# Substitutions in a minibinder against biotin carboxyl carrier protein

The target is the biotin carboxyl carrier protein of Escherichia coli acetyl-CoA carboxylase, represented here by a sequence that may cover just one domain. The site spans strands and loops and mixes nonpolar side chains with polar and acidic ones.

Target sequence: MAVTEILSPLPGVFYRKPAPDSAPFLENGDTVQESTVIGLIEIMKQFNEIHAETTGTNIQFKVENGEEVEPGQVLATIEII

Starting binder, a helical design of 69 residues: DNDDRFFTPRQRRVVDHFIAWAIRSYRRLRRRGESLENWLAIVDIYLAEYTPEQRAAFLRMAERRAARQ

This is the structural model for those sequences.
Amino acid sequence: MAVTEILSPLPGVFYRKPAPDSAPFLENGDTVQESTVIGLIEIMKQFNEIHAETTGTNIQFKVENGEEVEPGQVLATIEII
Amino acid sequence: DNDDRFFTPRQRRVVDHFIAWAIRSYRRLRRRGESLENWLAIVDIYLAEYTPEQRAAFLRMAERRAARQ
């Protein structure tokens, strides 16, 4: 079982959910595909979808909703086959 | 090609993730007929910290990655 890291491509504020009152895109433990949106990063008042870019299981988020992130910061880990 | 010589291993991992985002975002905007203005602004800010040689290497890496799809 290999574990890989999903790194932030952008600086900004990371959001787990599409809007403040919404449920998160994903919960810890969820399965993802390459196109699965895992969160948003806000930079320059623009919300950018961040995708998993791989297929995997048991996603574990390493940053909280509303946390500032830098490029290369680990957002989550996933298990790949 | 020896584009890796322009980046440290840490920089390379960050650049790879940025390239993945940039290609996916570009393709979505084009498919939906949406403006590239904000996309270009983000790319310009990201690349502003790199040397001209690094930016050229970045573009070659992005072109090679886009061609694999």
């Amino acid at each position: 079982m290999a574990v890989t890291e999903i790194l932030s491509p952008l600086p900004g504020v990371f959001y787990r959910k599409p809007a403040p009152d919404s449920a998160p895109f994903l919960e810890n433990g969820d399965t993802v595909q390459e196109s699965t949106v895992i969160g948003l990063i806000e930079i320059m008042k623009q919300f950018n979808e961040i995708h998993a870019e791989t297929t995997g299981t048991n996603i574990q988020f390493k940053v909280e909703n509303g946390e500032e992130v830098e490029p290369g910061q680990v957002l989550a880990t996933i298990e790949i086959i | 090609d020896n584009d890796d010589r322009f980046f440290t291993p840490r920089q390379r991992r960050v650049v790879d993730h940025f390239i993945a985002w940039a290609i996916r975002s570009y393709r979505r905007l084009r498919r939906r007929g949406e403006s590239l203005e904000n996309w270009l602004a983000i790319v310009d800010i990201y690349l502003a910290e790199y040397t001209p040689e690094q930016r050229a290497a970045f573009l070659r890496m992005a072109e090679r990655r886009a061609a694999r799809q």

Every structure here is predicted, and every verdict on binding is computed from those models rather than measured. Each mutant is made from the incumbent, the best design so far, and compared with it. All substitutions are in the binder.

## W21F

Q: What happens when Trp21 in helix 1 becomes phenylalanine?

A: W21F is expected to make little difference and is not kept. Like tryptophan, Phe21 rests against the target's Pro9, Leu10 and Asn48. The binder's Phe18 also reaches target Pro9, and its Ile45 reaches target Ile43. A smaller aromatic ring appears adequate here.

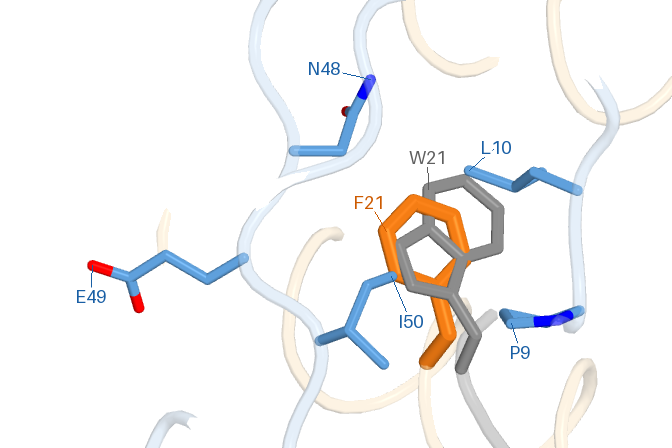
W21F, with the old side chain in gray, the new one in orange, and target residues including Pro9, Leu10 and Asn48 in blue. The close-ups each come from a single predicted structure, whose polar contacts are dashed; some don't hold up in repeat predictions, and the text doesn't count them.

## V14L

Q: How does leucine fare in place of Val14 in helix 1?

A: V14L is expected to hurt, so valine stays. Val14 sits against the target's Pro71, whereas the mutant cannot be placed reliably on the target. The longer side chain may fit poorly beside this loop, but there are no dependable new contacts to confirm that.

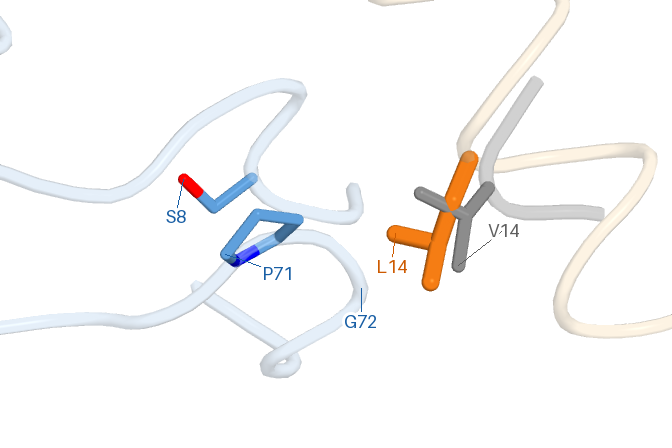
V14L beside target Ser8, Pro71 and Gly72.

## R24M

Q: What follows from exchanging Arg24 in helix 1 for methionine?

A: The exchange is expected to hurt and is dropped. Arg24 forms a salt bridge with target Glu53, lies against it and His51, and hydrogen-bonds to the Glu34 backbone. The mutant's binding position is uncertain. Methionine offers neither charge nor a side-chain hydrogen-bond donor, which plausibly explains the loss.

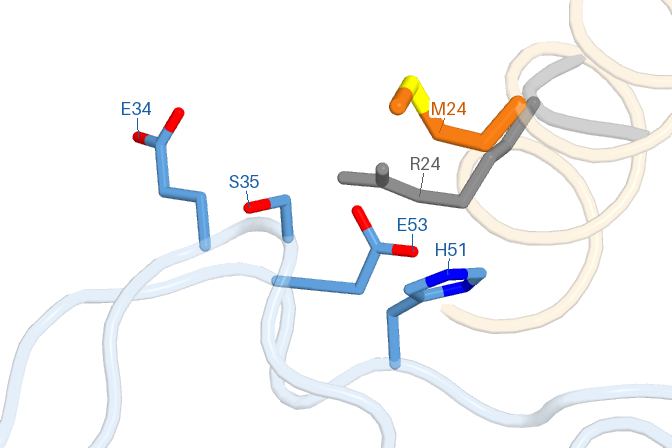
R24M near target Glu34, His51 and Glu53.

## H17A

Q: What does shortening His17 in helix 1 to alanine do?

A: H17A is expected to help greatly, and this mutant becomes the incumbent. His17 touches the target's Leu7 and Pro9 and hydrogen-bonds to the Leu7 backbone. Ala17 keeps only the Pro9 contact, and binder Arg24 loses its bond to target Glu34. Lost contacts do not explain the gain, though a small side chain may let the helix settle more comfortably.

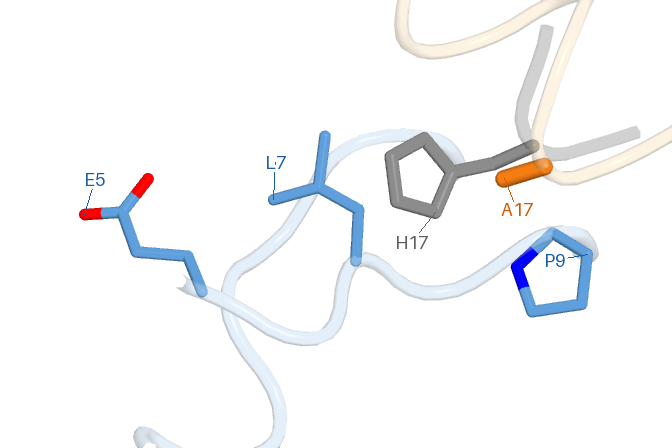
H17A with target Glu5, Leu7 and Pro9.

## I42S

Q: How does serine compare with Ile42 in helix 2?

A: Serine is expected to hurt, and isoleucine remains. Ile42 meets target Ile43, while Ser42 has no lasting partner. Binder Asn38 loses its hold on target Gln46, and binder Ile45 leaves target Met44. New contacts from binder Tyr46 to target Leu10 and Ile43 apparently cannot replace this nonpolar support for helix 2.

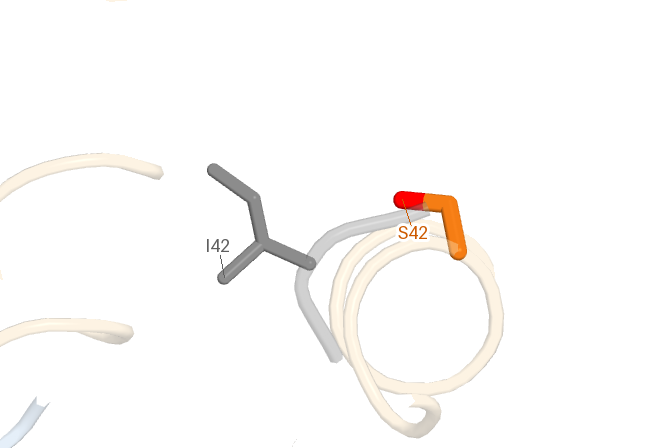
I42S, with the old binder laid onto the new pose and no target residue close enough to draw.

## R24Q

Q: What is the effect of glutamine at position 24?

A: R24Q is expected to hurt and is set aside. Arginine's contact with target His51 and salt bridge with Glu53 give way to a hydrogen bond with Glu53. Binder Arg28 now touches and hydrogen-bonds to His51, while binder Asn38 loses its bond to target Gln46. A neutral amide seems a poor replacement for the charge.

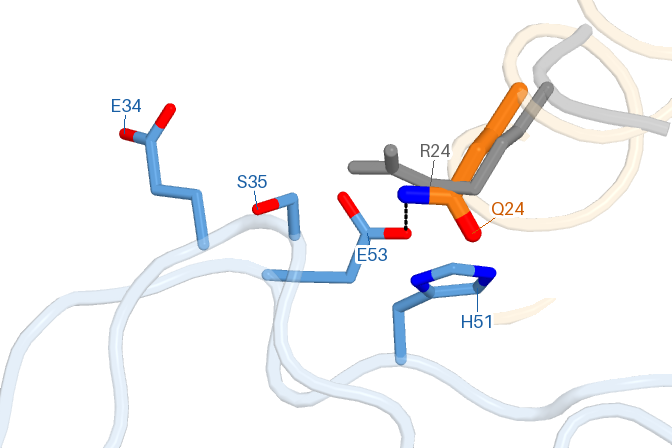
R24Q near target Glu34, His51 and Glu53.

## A41E

Q: What if Ala41 in helix 2 becomes glutamate?

A: Little change is expected, so alanine stays. Either residue lies against target Met44, which binder Ile42 also touches in the mutant. The position seems to have room for a longer, charged side chain without benefiting from it.

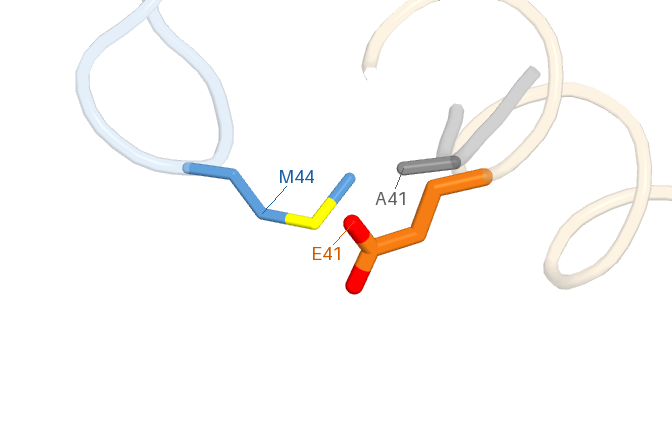
A41E beside target Met44.

## R28H

Q: How does the design respond to histidine in place of Arg28 in helix 1?

A: R28H is expected to be roughly neutral and is not carried forward. In the incumbent, Arg28 only grazes target Glu49, and His28 makes no consistent contact. There was probably little to lose.

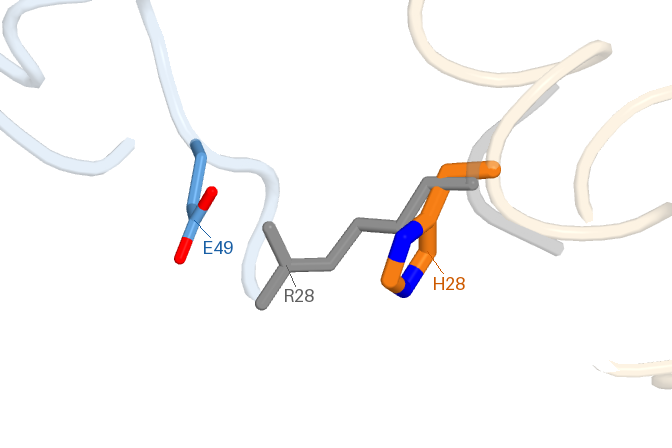
R28H with target Glu49.

## W21I

Q: What does isoleucine do at position 21?

A: W21I is expected to hurt badly, and tryptophan stays. Ile21 still touches target Pro9, Leu10 and Asn48, but contacts shift along helix 1. Binder Arg13 loses its salt bridge to target Glu5, and binder Val14 leaves target Pro71 and Gly72, while binder Arg10 engages Glu5, Leu7 and Gly72 on the target. Since phenylalanine is tolerated in the starting design, a flat ring may seat the helix better than a branched chain.

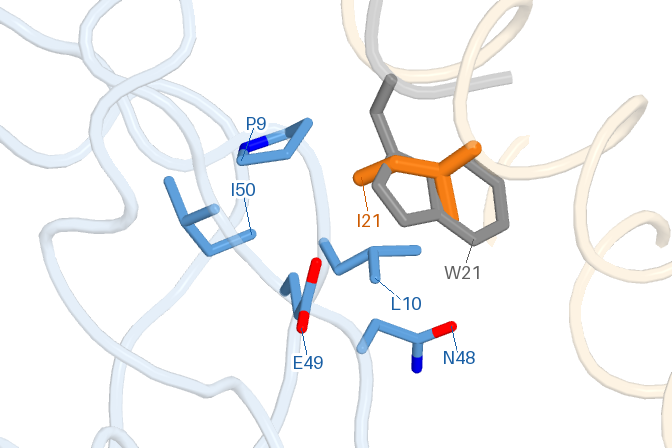
W21I among target Pro9, Leu10 and Asn48.

## N38L

Q: What comes of replacing Asn38 in helix 2 with leucine?

A: This substitution is expected to hurt and is discarded. Asn38 touches and hydrogen-bonds to target Gln46. Leu38 touches Gln46 and Met44 but cannot make that bond. Although binder Arg13 gains a bond to the target's Glu5 backbone and binder Phe18 meets target Pro9, the amide pairing appears to be worth more.

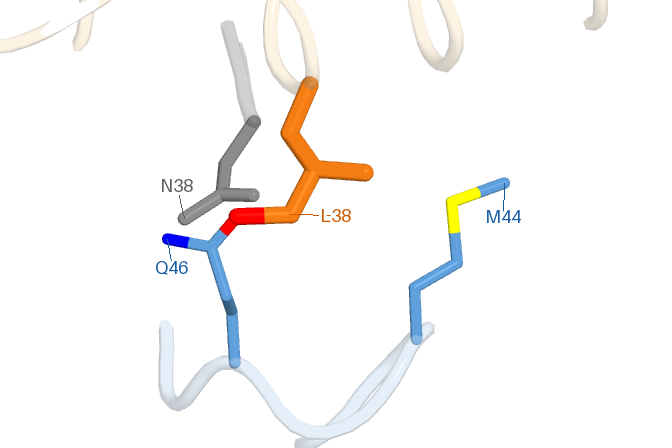
N38L beside target Met44 and Gln46.

## F58I

Q: How does changing Phe58 in helix 3 to isoleucine turn out?

A: F58I is expected to help, and it joins H17A in the incumbent. Neither side chain has a stable contact with the target, but binder Arg10 gains a hydrogen bond to the target's Gly72 backbone. The effect is presumably indirect, perhaps through the way the binder's helices fit together.

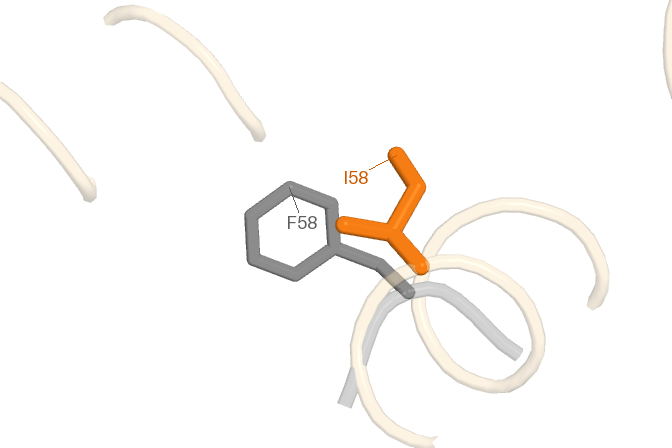
F58I, with no target residue near enough to show.

## L59F

Q: What about phenylalanine in place of neighboring Leu59?

A: L59F is expected neither to help nor to hurt, leaving the incumbent unchanged. This helix 3 position does not consistently engage the target with either nonpolar side chain.

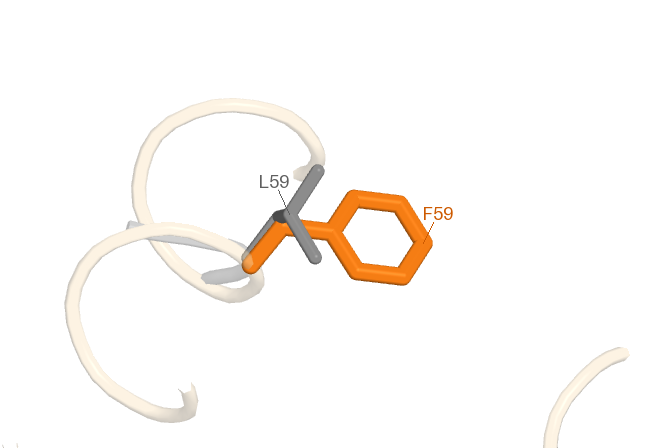
L59F, with no target residue within drawing range.

## R24N

Q: How does asparagine perform at position 24?

A: R24N is expected to hurt a great deal and is rejected. Asn24 hydrogen-bonds to target Glu53 but lacks arginine's salt bridge and its contact with target His51. Binder Arg28 again picks up His51. Losing both charge and reach may account for the large penalty.

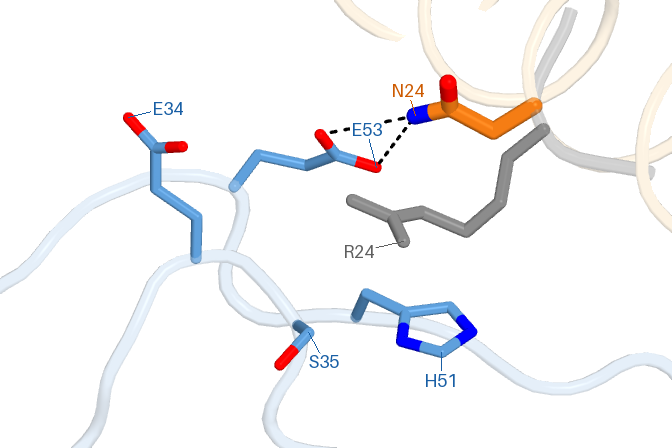
R24N near target Glu34, His51 and Glu53.

## R24Y

Q: What happens with an aromatic tyrosine at the same position?

A: Tyrosine is expected to hurt severely, so Arg24 remains. Tyr24 keeps the contact with target His51 and hydrogen-bonds to Glu49, but forms no salt bridge with Glu53. Binder Arg65 pairs with Glu53 instead, and binder Trp21 bonds to target Asn48. The result suggests that the positive charge matters specifically at position 24.

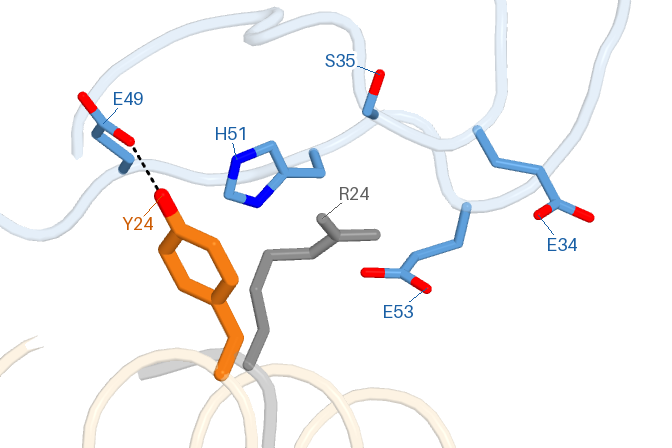
R24Y with target Glu49, His51 and Glu53.

## L40K

Q: What does a lysine do in place of Leu40 in helix 2?

A: No real change is expected from L40K, and it is not adopted. Neither residue holds a contact with the target, which may be why the added charge is tolerated.

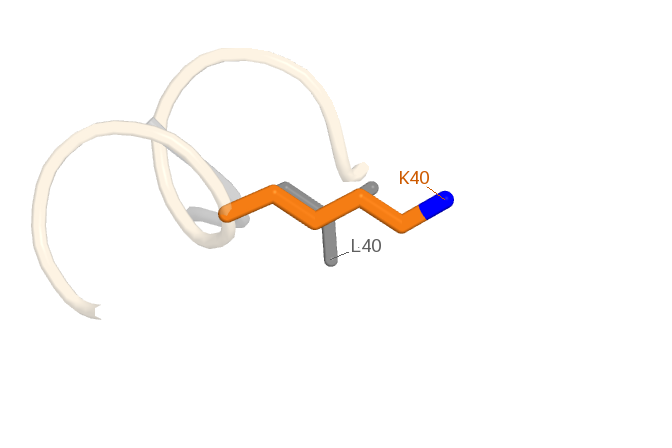
L40K, with no target residue close enough to appear.

## Y46V

Q: What is the result of turning Tyr46 in helix 2 into valine?

A: Y46V is expected to help substantially and enters the incumbent alongside H17A and F58I. Tyr46 only brushes target Pro9 and Pro71, and Val46 is similarly light against Pro9, Leu10 and Pro11. Such faint contacts do not explain the large gain. Removing a bulky ring may ease the approach to this proline-rich loop.

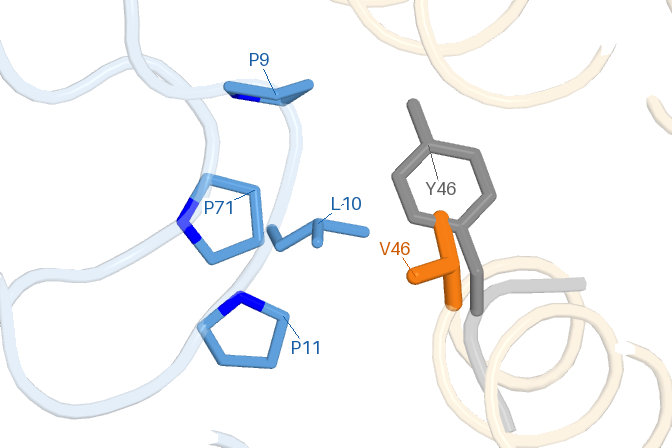
Y46V near target Pro9, Leu10, Pro11 and Pro71.

## V14W

Q: How does tryptophan fare at position 14?

A: V14W is expected to hurt, and valine is retained. Trp14 keeps valine's contacts with target Pro71 and Gly72, and also touches Pro9 and hydrogen-bonds to its backbone. However, binder Ile45 loses target Ile43. Together with V14L, this suggests that extra bulk here disturbs the wider fit.

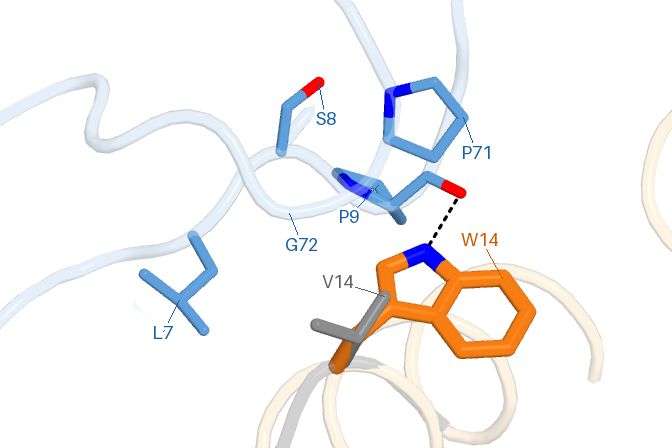
V14W beside target Pro9, Pro71 and Gly72.

## F6Y

Q: What follows when the binder's loop residue Phe6 becomes tyrosine?

A: Predicted binding stays about level, so F6Y is left out. Neither ring makes a persistent contact with the target, and the added hydroxyl seems to find no partner there.

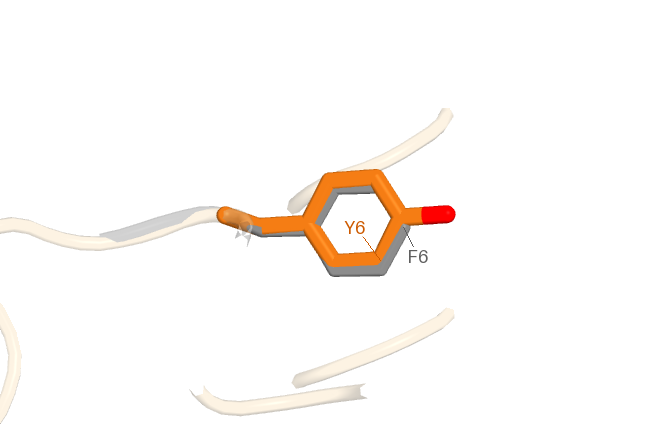
F6Y, with no target residue near enough to draw.

## R13Y

Q: How does tyrosine compare with Arg13 in helix 1?

A: R13Y is expected to hurt, and the incumbent stands. Tyr13 preserves the bond to the target's Glu5 backbone and the contact with Leu7, and adds Ile6, but the Glu5 salt bridge disappears. Binder Val14 moves from target Pro71 and Gly72 to Leu7, binder Ala20 leaves target Glu53, and binder Trp21 gains a bond to target Asn48. Both the lost charge and the shifted packing may contribute.

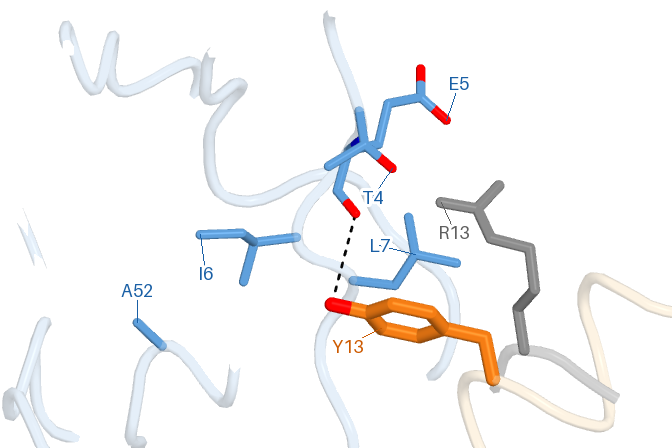
R13Y with target Glu5, Ile6 and Leu7.

## H17A, Y46V and F58I together

The best design of the series carries these three substitutions. It is predicted to bind far better than the start, and its interface is modelled with confidence.

Final sequence: DNDDRFFTPRQRRVVDAFIAWAIRSYRRLRRRGESLENWLAIVDIVLAEYTPEQRAAILRMAERRAARQ

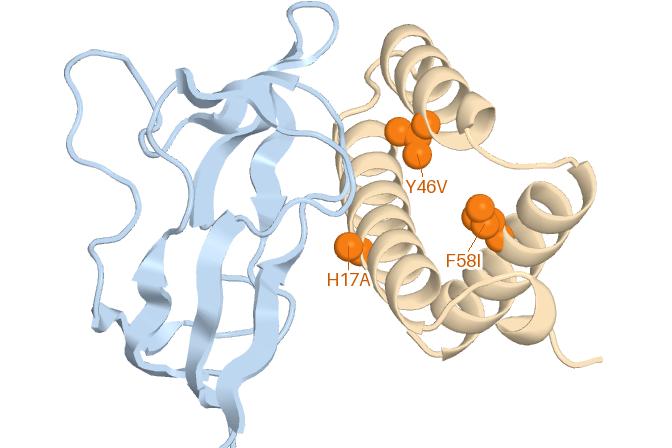
The final complex, with the target in pale blue, the binder in pale orange, and the H17A, Y46V and F58I side chains as orange spheres.

## What this target wants from a binder

The predictions favor a helix 1 that combines nonpolar packing with arginines facing the target's glutamates. Binder Arg10 and Arg13 pair with target Glu5, Arg24 with target Glu53, and Arg28 with target Glu49. Arginine is best supported at 24, where every replacement tried is expected to hurt. It is also preferred to tyrosine at 13, whereas position 28 tolerates histidine.

Between these charges, the models favor a compact valine at 14 against target Pro71 and Gly72, a small alanine at 17 against Pro9, and an aromatic ring at 21 over Pro9, Leu10 and Asn48.

On helix 2, they favor a hydrogen-bonding Asn38 for target Gln46 and a nonpolar Ile42 for target Ile43. Binder Ala41 and Ile45 cover target Met44, although 41 also accepts glutamate. Outside the main contacts, valine at 46 and isoleucine at 58 are preferred to the original aromatic residues, while the substitutions tried at 6, 40 and 59 matter little.

The predictions argue against extra bulk at 14, 17 and 46, loss of charge at 13 or 24, a branched aliphatic residue at 21, leucine at 38 and serine at 42. Added contacts alone are a poor guide, since both large predicted gains come from making a side chain smaller.